Designing a nanobody against a molybdenum cofactor sulfurase middle domain-containing protein

The target was a molybdenum cofactor sulfurase middle domain-containing protein from Bacillaceae, or possibly one domain of it. The site was a strand flanked by loops, with hydrophobic residues set among charged ones.

Target sequence: MLIGYMKKIVRHPVKSFYGESVQKSKIMEYGLYGDRSHAYLDEKRKGEFLTITQFPEMVRYKARFAGEEFMDEYPKVEIMTPEGKVADWKDEEIIKEIENKSKRKISTIEYSPSHVPLGSIAEEHI

Starting nanobody (VHH): QVQLQESGGGLVQAGGSLRLSCAKSGRTSGIHATGWFRQAPGKEREFVAAISRGGRNTNYADSVKGRFTILRDKGMNTAYLQMNSLEPEDTAVYYCAAAKVLTNFEKYYEFWGQGTQVTVSS

Backbone model:
């Protein structure tokens, strides 16, 4: 699945959040390593992706991989809220914040580093 | 093509501990998560815990955080649910499930075991 490295790129660890600029990234068959490999799911819509359609403020959240990138498992995903708070993307306070602001119950989904489905990568609502 | 078998269920007193096992067999390629769900009589099945293939990422339901621990062996064939400080409300049939993704959402779990009964008496 790994096919090379790139420099000066932007990737998005969390679907619909702002991405991160990195100087290099592994190139996978699906694209950049971990691009859109993590997402919030809207439980009220039977587990469809939470996107800017339901929660426009998502564009103001930034996500990055925090740690060494492995092929068997992702490193920690760290986010920064619009107010500058930094936390893990599954932090309980962050989940409650997103639920309160979006008026949605949410859960999470994480794909493997070796395979991110085309639908996750190709679907943009920003 | 993936077959799951739970074991380790039984009767235990409140405050006690129990460890469930989920053995996976068959073609496990593409499986990224193993999870546990439970169903009490008259209730819908609910998420309990899940663990990624590499073992570094875990999810827990709020109701079990701090009491339950999901673990896996190095061979990736067996996952465990260590249940401590058990309460009567934990009484349920516990199901092991497998998915290509790590999530709390049941519809993503493609393969299911038959379930094992856990009964917590006061």
């Amino acid at each position: 699945m790994l096919i090379g490295y790139m420099k000066k790129i932007v990737r998005h660890p969390v679907k619909s959040f702002y991405g991160e600029s990195v100087q290099k990234s592994k190139i996978m068959e699906y694209g950049l390593y971990g691009d859109r490999s993590h997402a919030y799911l809207d439980e009220k819509r039977k587990g469809e992706f939470l996107t800017i359609t339901q929660f426009p403020e998502m564009v103001r959240y930034k996500a990055r991989f925090a740690g060494e990138e492995f092929m068997d498992e992702y490193p920690k995903v760290e986010i920064m809220t619009p107010e500058g708070k930094v936390a893990d993307w599954k932090d309980e306070e962050i989940i409650k914040e997103i639920e309160n602001k979006s008026k949605r119950k949410i859960s999470t989904i994480e794909y493997s580093p070796s395979h991110v489905p085309l639908g996750s990568i190709a679907e943009e609502h920003i | 093509q993936v077959q799951l078998q739970e074991s380790g269920g039984g009767l235990v007193q409140a405050g006690g501990s129990l460890r469930l096992s989920c053995a996976k067999s068959g073609r496990t390629s593409g499986i990224h998560a193993t999870g546990w769900f439970r169903q009490a009589p008259g209730k819908e099945r609910e998420f309990v815990a899940a663990i990624s293939r590499g073992g570094r990422n875990t999810n827990y339901a709020d109701s079990v955080k701090g009491r339950f621990t999901i673990l896996r062996d190095k061979g990736m064939n067996t996952a465990y649910l260590q249940m401590n400080s058990l309460e009567p409300e934990d009484t349920a049939v516990y199901y092991c499930a497998a998915a290509k993704v790590l999530t709390n959402f049941e519809k993503y779990y493609e393969f299911w075991g038959q379930g094992t009964q856990v009964t917590v008496s006061s």

Numbering is sequential along each chain and follows no antibody scheme. All structures and outcomes were computed, not measured. Each variant was made from the best nanobody so far, called the working design.

1. S52->Y + T58->Q + F105->M. In CDR2, S52 hydrogen-bonded to target E73 and T58 grazed target K90, while F105 in CDR3 lay against target E43, K46 and G47. Adding these substitutions was predicted to make little difference to binding. Y52 packed against target E73 and S112, Q58 made a backbone hydrogen bond with target K90, and M105 met target L41, G47 and S107. Framework K65 lost its salt bridge to target E92, so gains and losses may have cancelled.

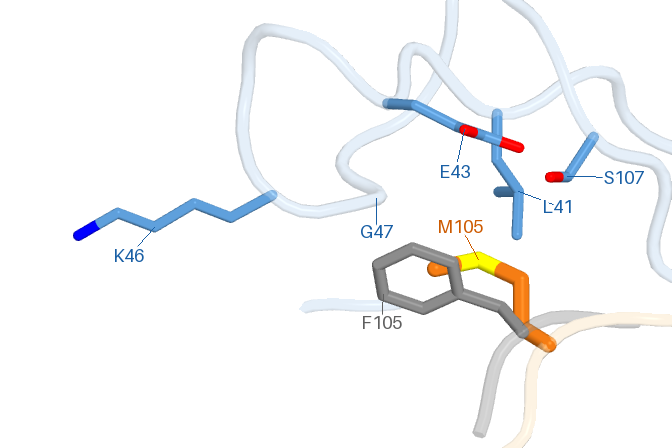
F105->M near target L41, G47 and S107, with the old side chain gray, the new one orange and target residues blue. The close-ups each come from a single predicted structure, whose polar contacts are dashed; some don't hold up in repeat predictions, and the text doesn't count them.

2. V101->T + L102->I + T103->K. This CDR3 stretch followed the target strand: V101 touched its I109 and Y111, L102 paired backbones with its E110, and T103 contacted its I109 and T108 backbone. Following these substitutions, predicted binding was greatly reduced. No reliable pose emerged; perhaps branching at 102 or the long lysine disturbed the pairing.

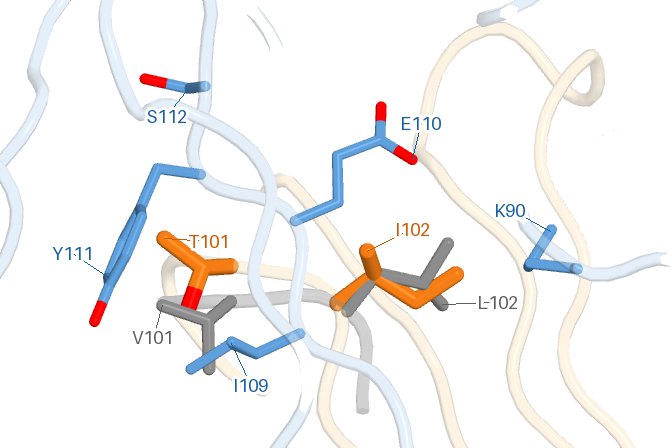
V101->T + L102->I beside target I109, E110 and Y111.

3. H32->F + N59->H + V101->K. H32 in CDR1 touched target S112, N59 in CDR2 hydrogen-bonded to target K90, and V101 rested on target I109 and Y111. The computed effect was favorable, and this became the working design. F32 spread across target E73, Y111 and S112, H59 hydrogen-bonded to target T108, and K101 kept valine's partners. Binder N57 also gained a bond to target E73. Broader aromatic packing may have helped, though no substitution was isolated.

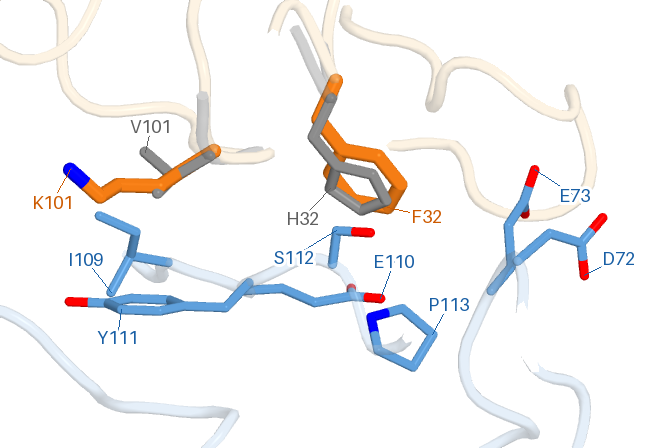
H32->F + V101->K with target E73, I109, Y111 and S112.

4. G54->S + N57->H. Both CDR2 residues hydrogen-bonded to target E73, and N57 also to the target Y74 backbone. In predicted binding, this variant fell far short of the working design. It could not be placed with confidence, possibly because the turn needed glycine's flexibility or fitted histidine poorly.

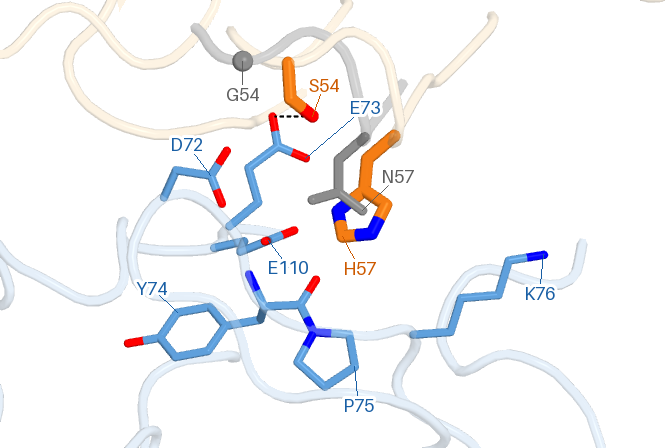
G54->S + N57->H near target E73, Y74 and E110.

5. F105->Y + K107->R + Y108->K. In CDR3, F105 covered the target patch around L41 and G47, K107 brushed target K46, and Y108 contacted target L41, I109 and the G47 backbone. Adding these substitutions was expected to make binding much weaker. No dependable pose was found. Putting a charge where an aromatic ring had covered hydrophobic residues was one plausible cause.

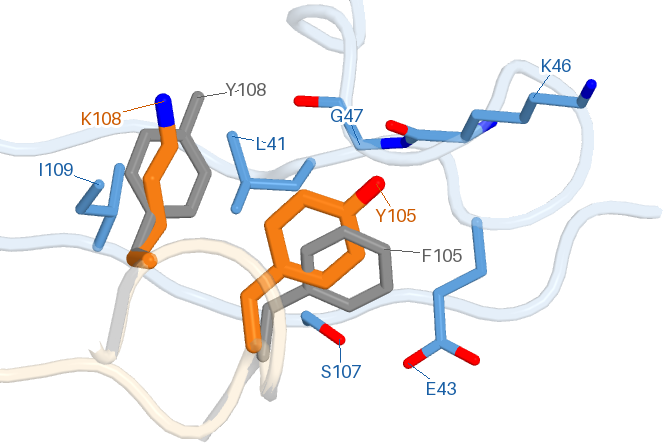
F105->Y + Y108->K laid onto the earlier design's pose, near target L41, G47 and I109.

6. S52->F + G54->E + N104->T. S52 and G54 hydrogen-bonded to target E73, while N104 in CDR3 contacted target S107 and the T108 backbone. Following the change, modelled binding dropped sharply, with no convincing pose. Tyrosine had been tolerated at 52, so I would sooner suspect the glutamate, which replaced a glycine beside an acidic target residue.

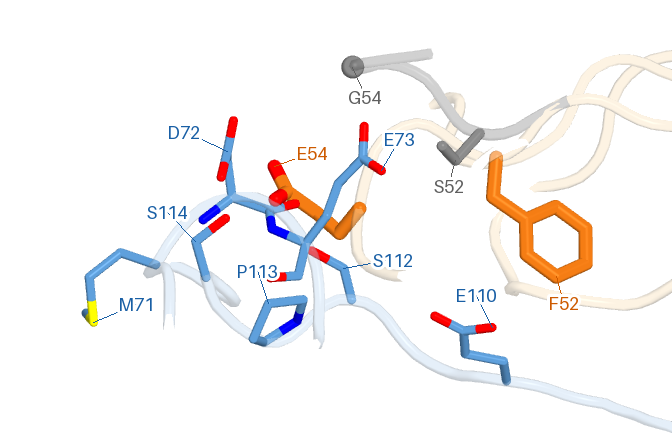
S52->F + G54->E overlaid on the earlier design's pose, near target D72, E73 and E110.

7. N57->K + L102->R + N104->V. N57 bonded to target E73 and Y74, L102 paired with target E110, and N104 met target S107 and T108. The predicted effect was strongly unfavorable. The pose was too uncertain to explain why, but adding positive charge near the target's glutamates was evidently not enough.

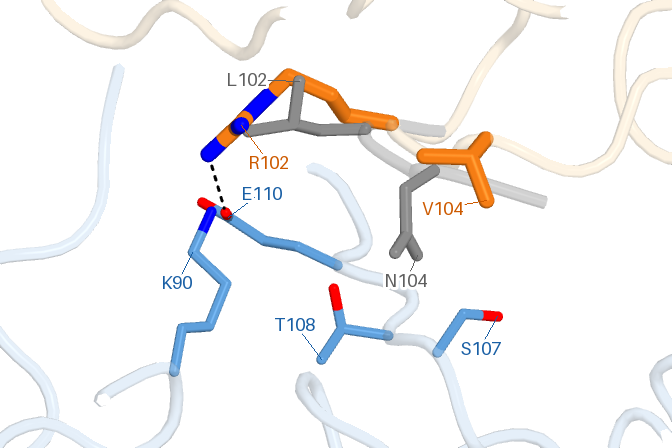
L102->R + N104->V beside target K90, S107, T108 and E110.

8. H59->N + K101->A + F105->A. H59 touched target K90 and T108, K101 lay on target I109 and Y111, and F105 covered the patch around target L41. This variant outperformed the working design in predicted binding and replaced it. The restored N59 bonded to target K90, A101 kept lysine's partners, and A105 only grazed target L41. Binder K107 gained a salt bridge to target E48, and F32 reached target P113. Smaller side chains may have let the loops settle better.

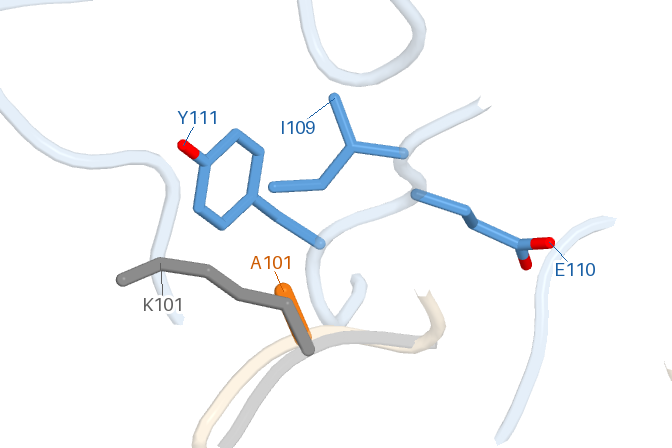
K101->A against target I109, E110 and Y111.

9. F32->Y + R56->P. F32 contacted target E73 and E110 through P113, while R56 in CDR2 held target E73 by packing and a backbone hydrogen bond. Adding this pair was predicted to leave binding about the same. Y32 and N57 gained hydrogen bonds to target E110, but binder positions 54 to 56 lost theirs to target E73, apparently an even trade.

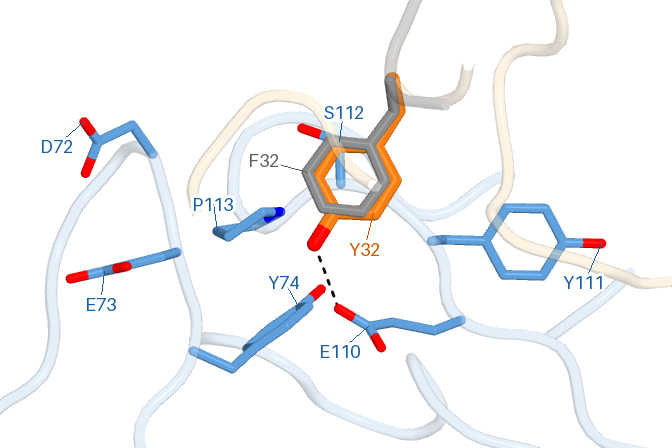
F32->Y among target E73, E110, Y111, S112 and P113.

10. F32->H + N57->S. F32 spanned target E73 and E110 through P113, and N57 hydrogen-bonded to target E73. Following these substitutions, computed binding was essentially unaltered. S57 bonded to target E110 and N59 to target T108, while H32 touched only target Y111 and S112, and CDR3 shed some contacts. The new bonds may have offset the lost packing.

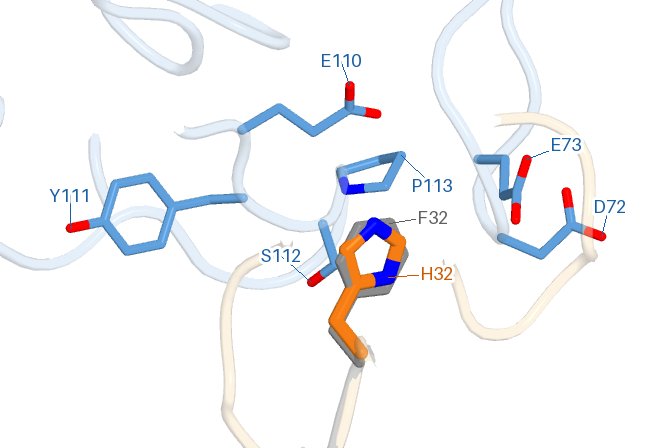
F32->H near target E73, Y111 and S112.

11. R56->K + T58->L + Y108->R. R56 held target E73, T58 skimmed target K90, and Y108 contacted target L41, I109 and the G47 backbone. The modelled effect was unfavorable. K56 and L58 behaved like their predecessors, whereas R108 kept target G47 and I109 but lost L41. That suggested poorer hydrophobic coverage without the ring.

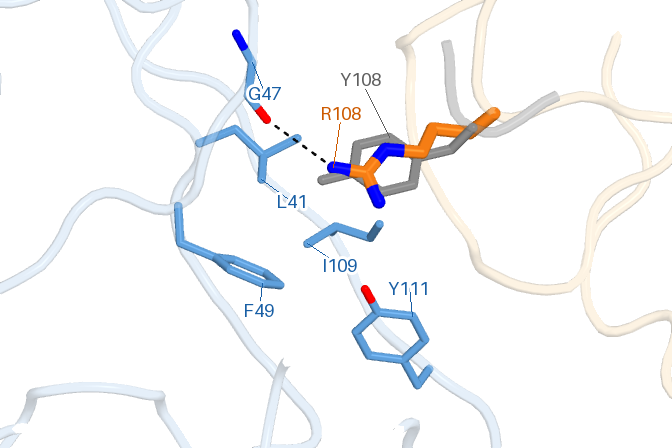
Y108->R beside target L41, G47, F49 and I109.

12. T103->D + A105->P. T103 packed against target I109 and bonded to the target T108 backbone, while A105 scarcely reached target L41. This variant's predicted binding badly underperformed the working design's, and no trustworthy pose emerged. Aspartate may have been ill suited to a hydrophobic neighbor, or proline may have distorted CDR3.

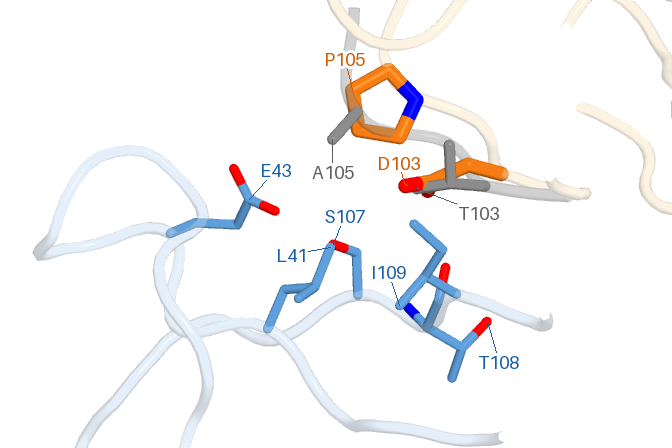
T103->D + A105->P near target L41, T108 and I109.

13. S52->D + T103->S + N104->Y. S52 bonded to target E73, T103 engaged target T108 and I109, and N104 lightly touched target S107 and T108. Adding these substitutions was predicted to weaken binding greatly. Y104 packed against target S107 and T108, but S103 lacked threonine's hydrogen bond and D52 sat near target E110. Repulsion between those acids may have shifted CDR2, where G54 and G55 let go of target E73.

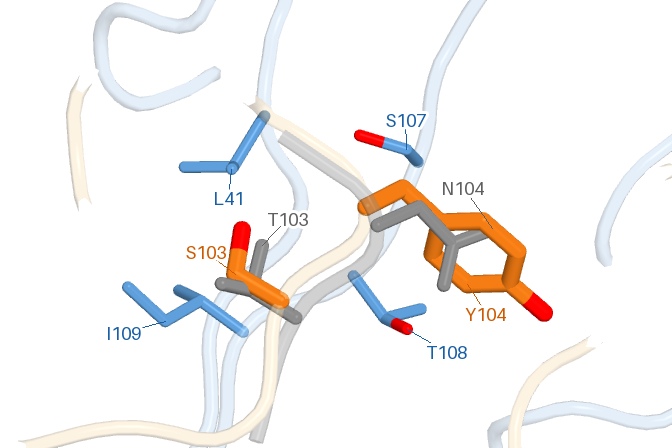
T103->S + N104->Y along target S107, T108 and I109.

14. F32->Y + S52->L + K107->I. F32 covered target E73 and E110 through P113, S52 bonded to target E73, and K107 contacted target K46 and G47 and formed a salt bridge with E48. Following the change, expected binding was much reduced, with no reliable placement. Y32 had been tolerated earlier, making the leucine or the removal of lysine's charge likelier causes.

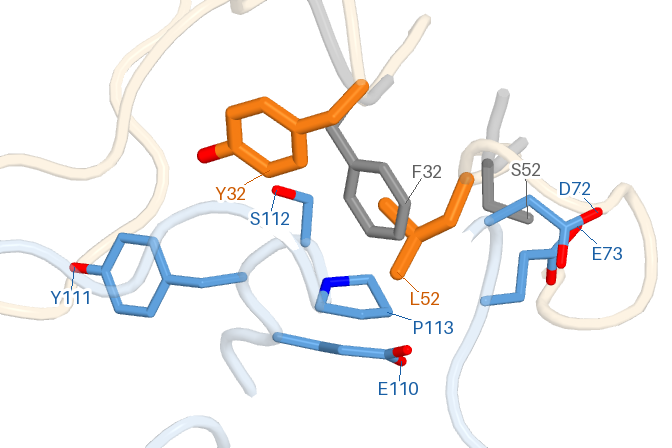
F32->Y + S52->L laid onto the earlier design's pose, near target E73, E110 and S112.

15. R53->K + N57->S. In CDR2, R53 only brushed target D72, E73 and S112, while N57 hydrogen-bonded to target E73. The predicted effect was favorable, and this became the working design. K53 stayed peripheral, S57 bonded to target E110, N59 gained target T108, and framework D62 formed a salt bridge with target K105. The same hydrogen bonds had appeared in variant 10, where losing F32 may have masked their benefit, although K53 could also have contributed here.

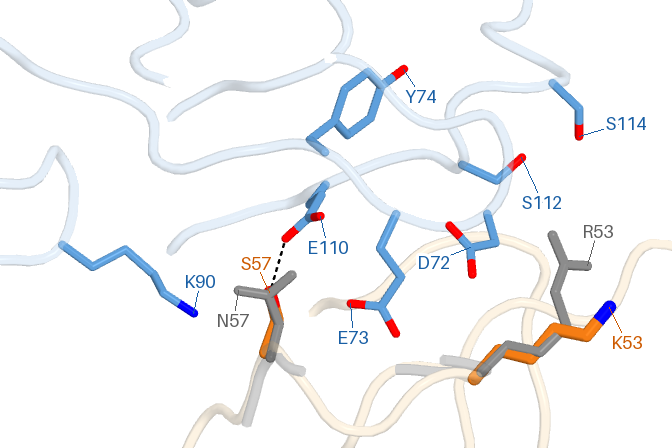
R53->K + N57->S near target D72, E73, Y74 and E110.

16. F32->W + S57->R + Y108->H. F32 lay against target E73 and E110 through S112, S57 bonded to target E110, and Y108 rested on target I109. In modelled binding, this variant trailed the working design by a wide margin. Yet W32 packed broadly, R57 formed a salt bridge with target E110, and H108 kept target I109. The larger residues may have displaced the segment after them, since binder T58, N59 and D62 lost bonds to target K90, T108 and K105, respectively.

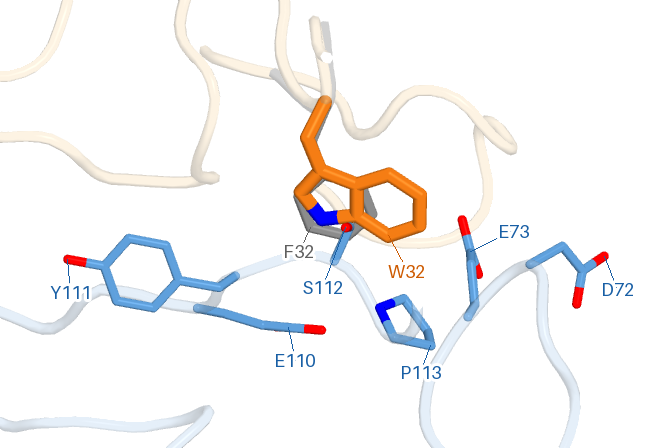
F32->W among target D72, E73, Y111, S112 and P113.

The best design was variant 15, carrying H32->F + R53->K + N57->S + V101->A + F105->A relative to the start. Its predicted binding was far better than the starting nanobody's, with moderate confidence in the modelled interface.

Final sequence: QVQLQESGGGLVQAGGSLRLSCAKSGRTSGIFATGWFRQAPGKEREFVAAISKGGRSTNYADSVKGRFTILRDKGMNTAYLQMNSLEPEDTAVYYCAAAKALTNAEKYYEFWGQGTQVTVSS

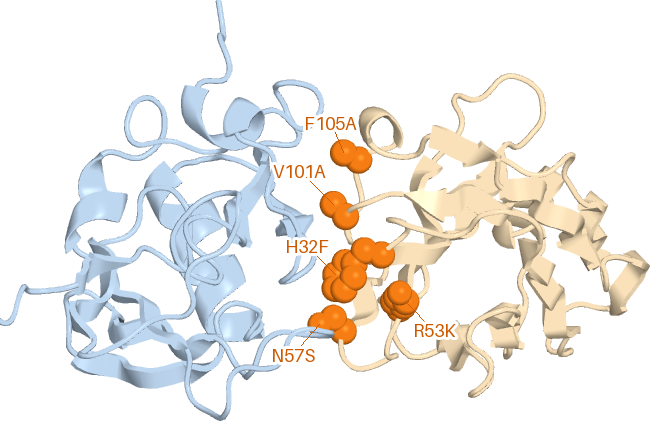
The whole final complex, with the target pale blue, the binder pale orange and side chains that differ from the start as orange spheres.

The predictions favored a binder whose CDR3 followed the target strand, with L102 pairing backbones with target E110, and A101, T103 and Y108 gathered around target I109. Alanine sufficed at binder positions 101 and 105, while lysine at 107 complemented target E48. In CDR1, they favored an aromatic ring such as F32 across target E73 and E110 through S112. In CDR2, they favored small or neutral polar residues: S52, G54 and G55 bonding to target E73, S57 to target E110, and N59 to target K90 and T108.

They disfavored variants that put acids at binder positions 52, 54 or 103, put large side chains at 57, or replaced G54, L102, T103, N104 or Y108. Those substitutions always came in combinations, so each warning is an inference.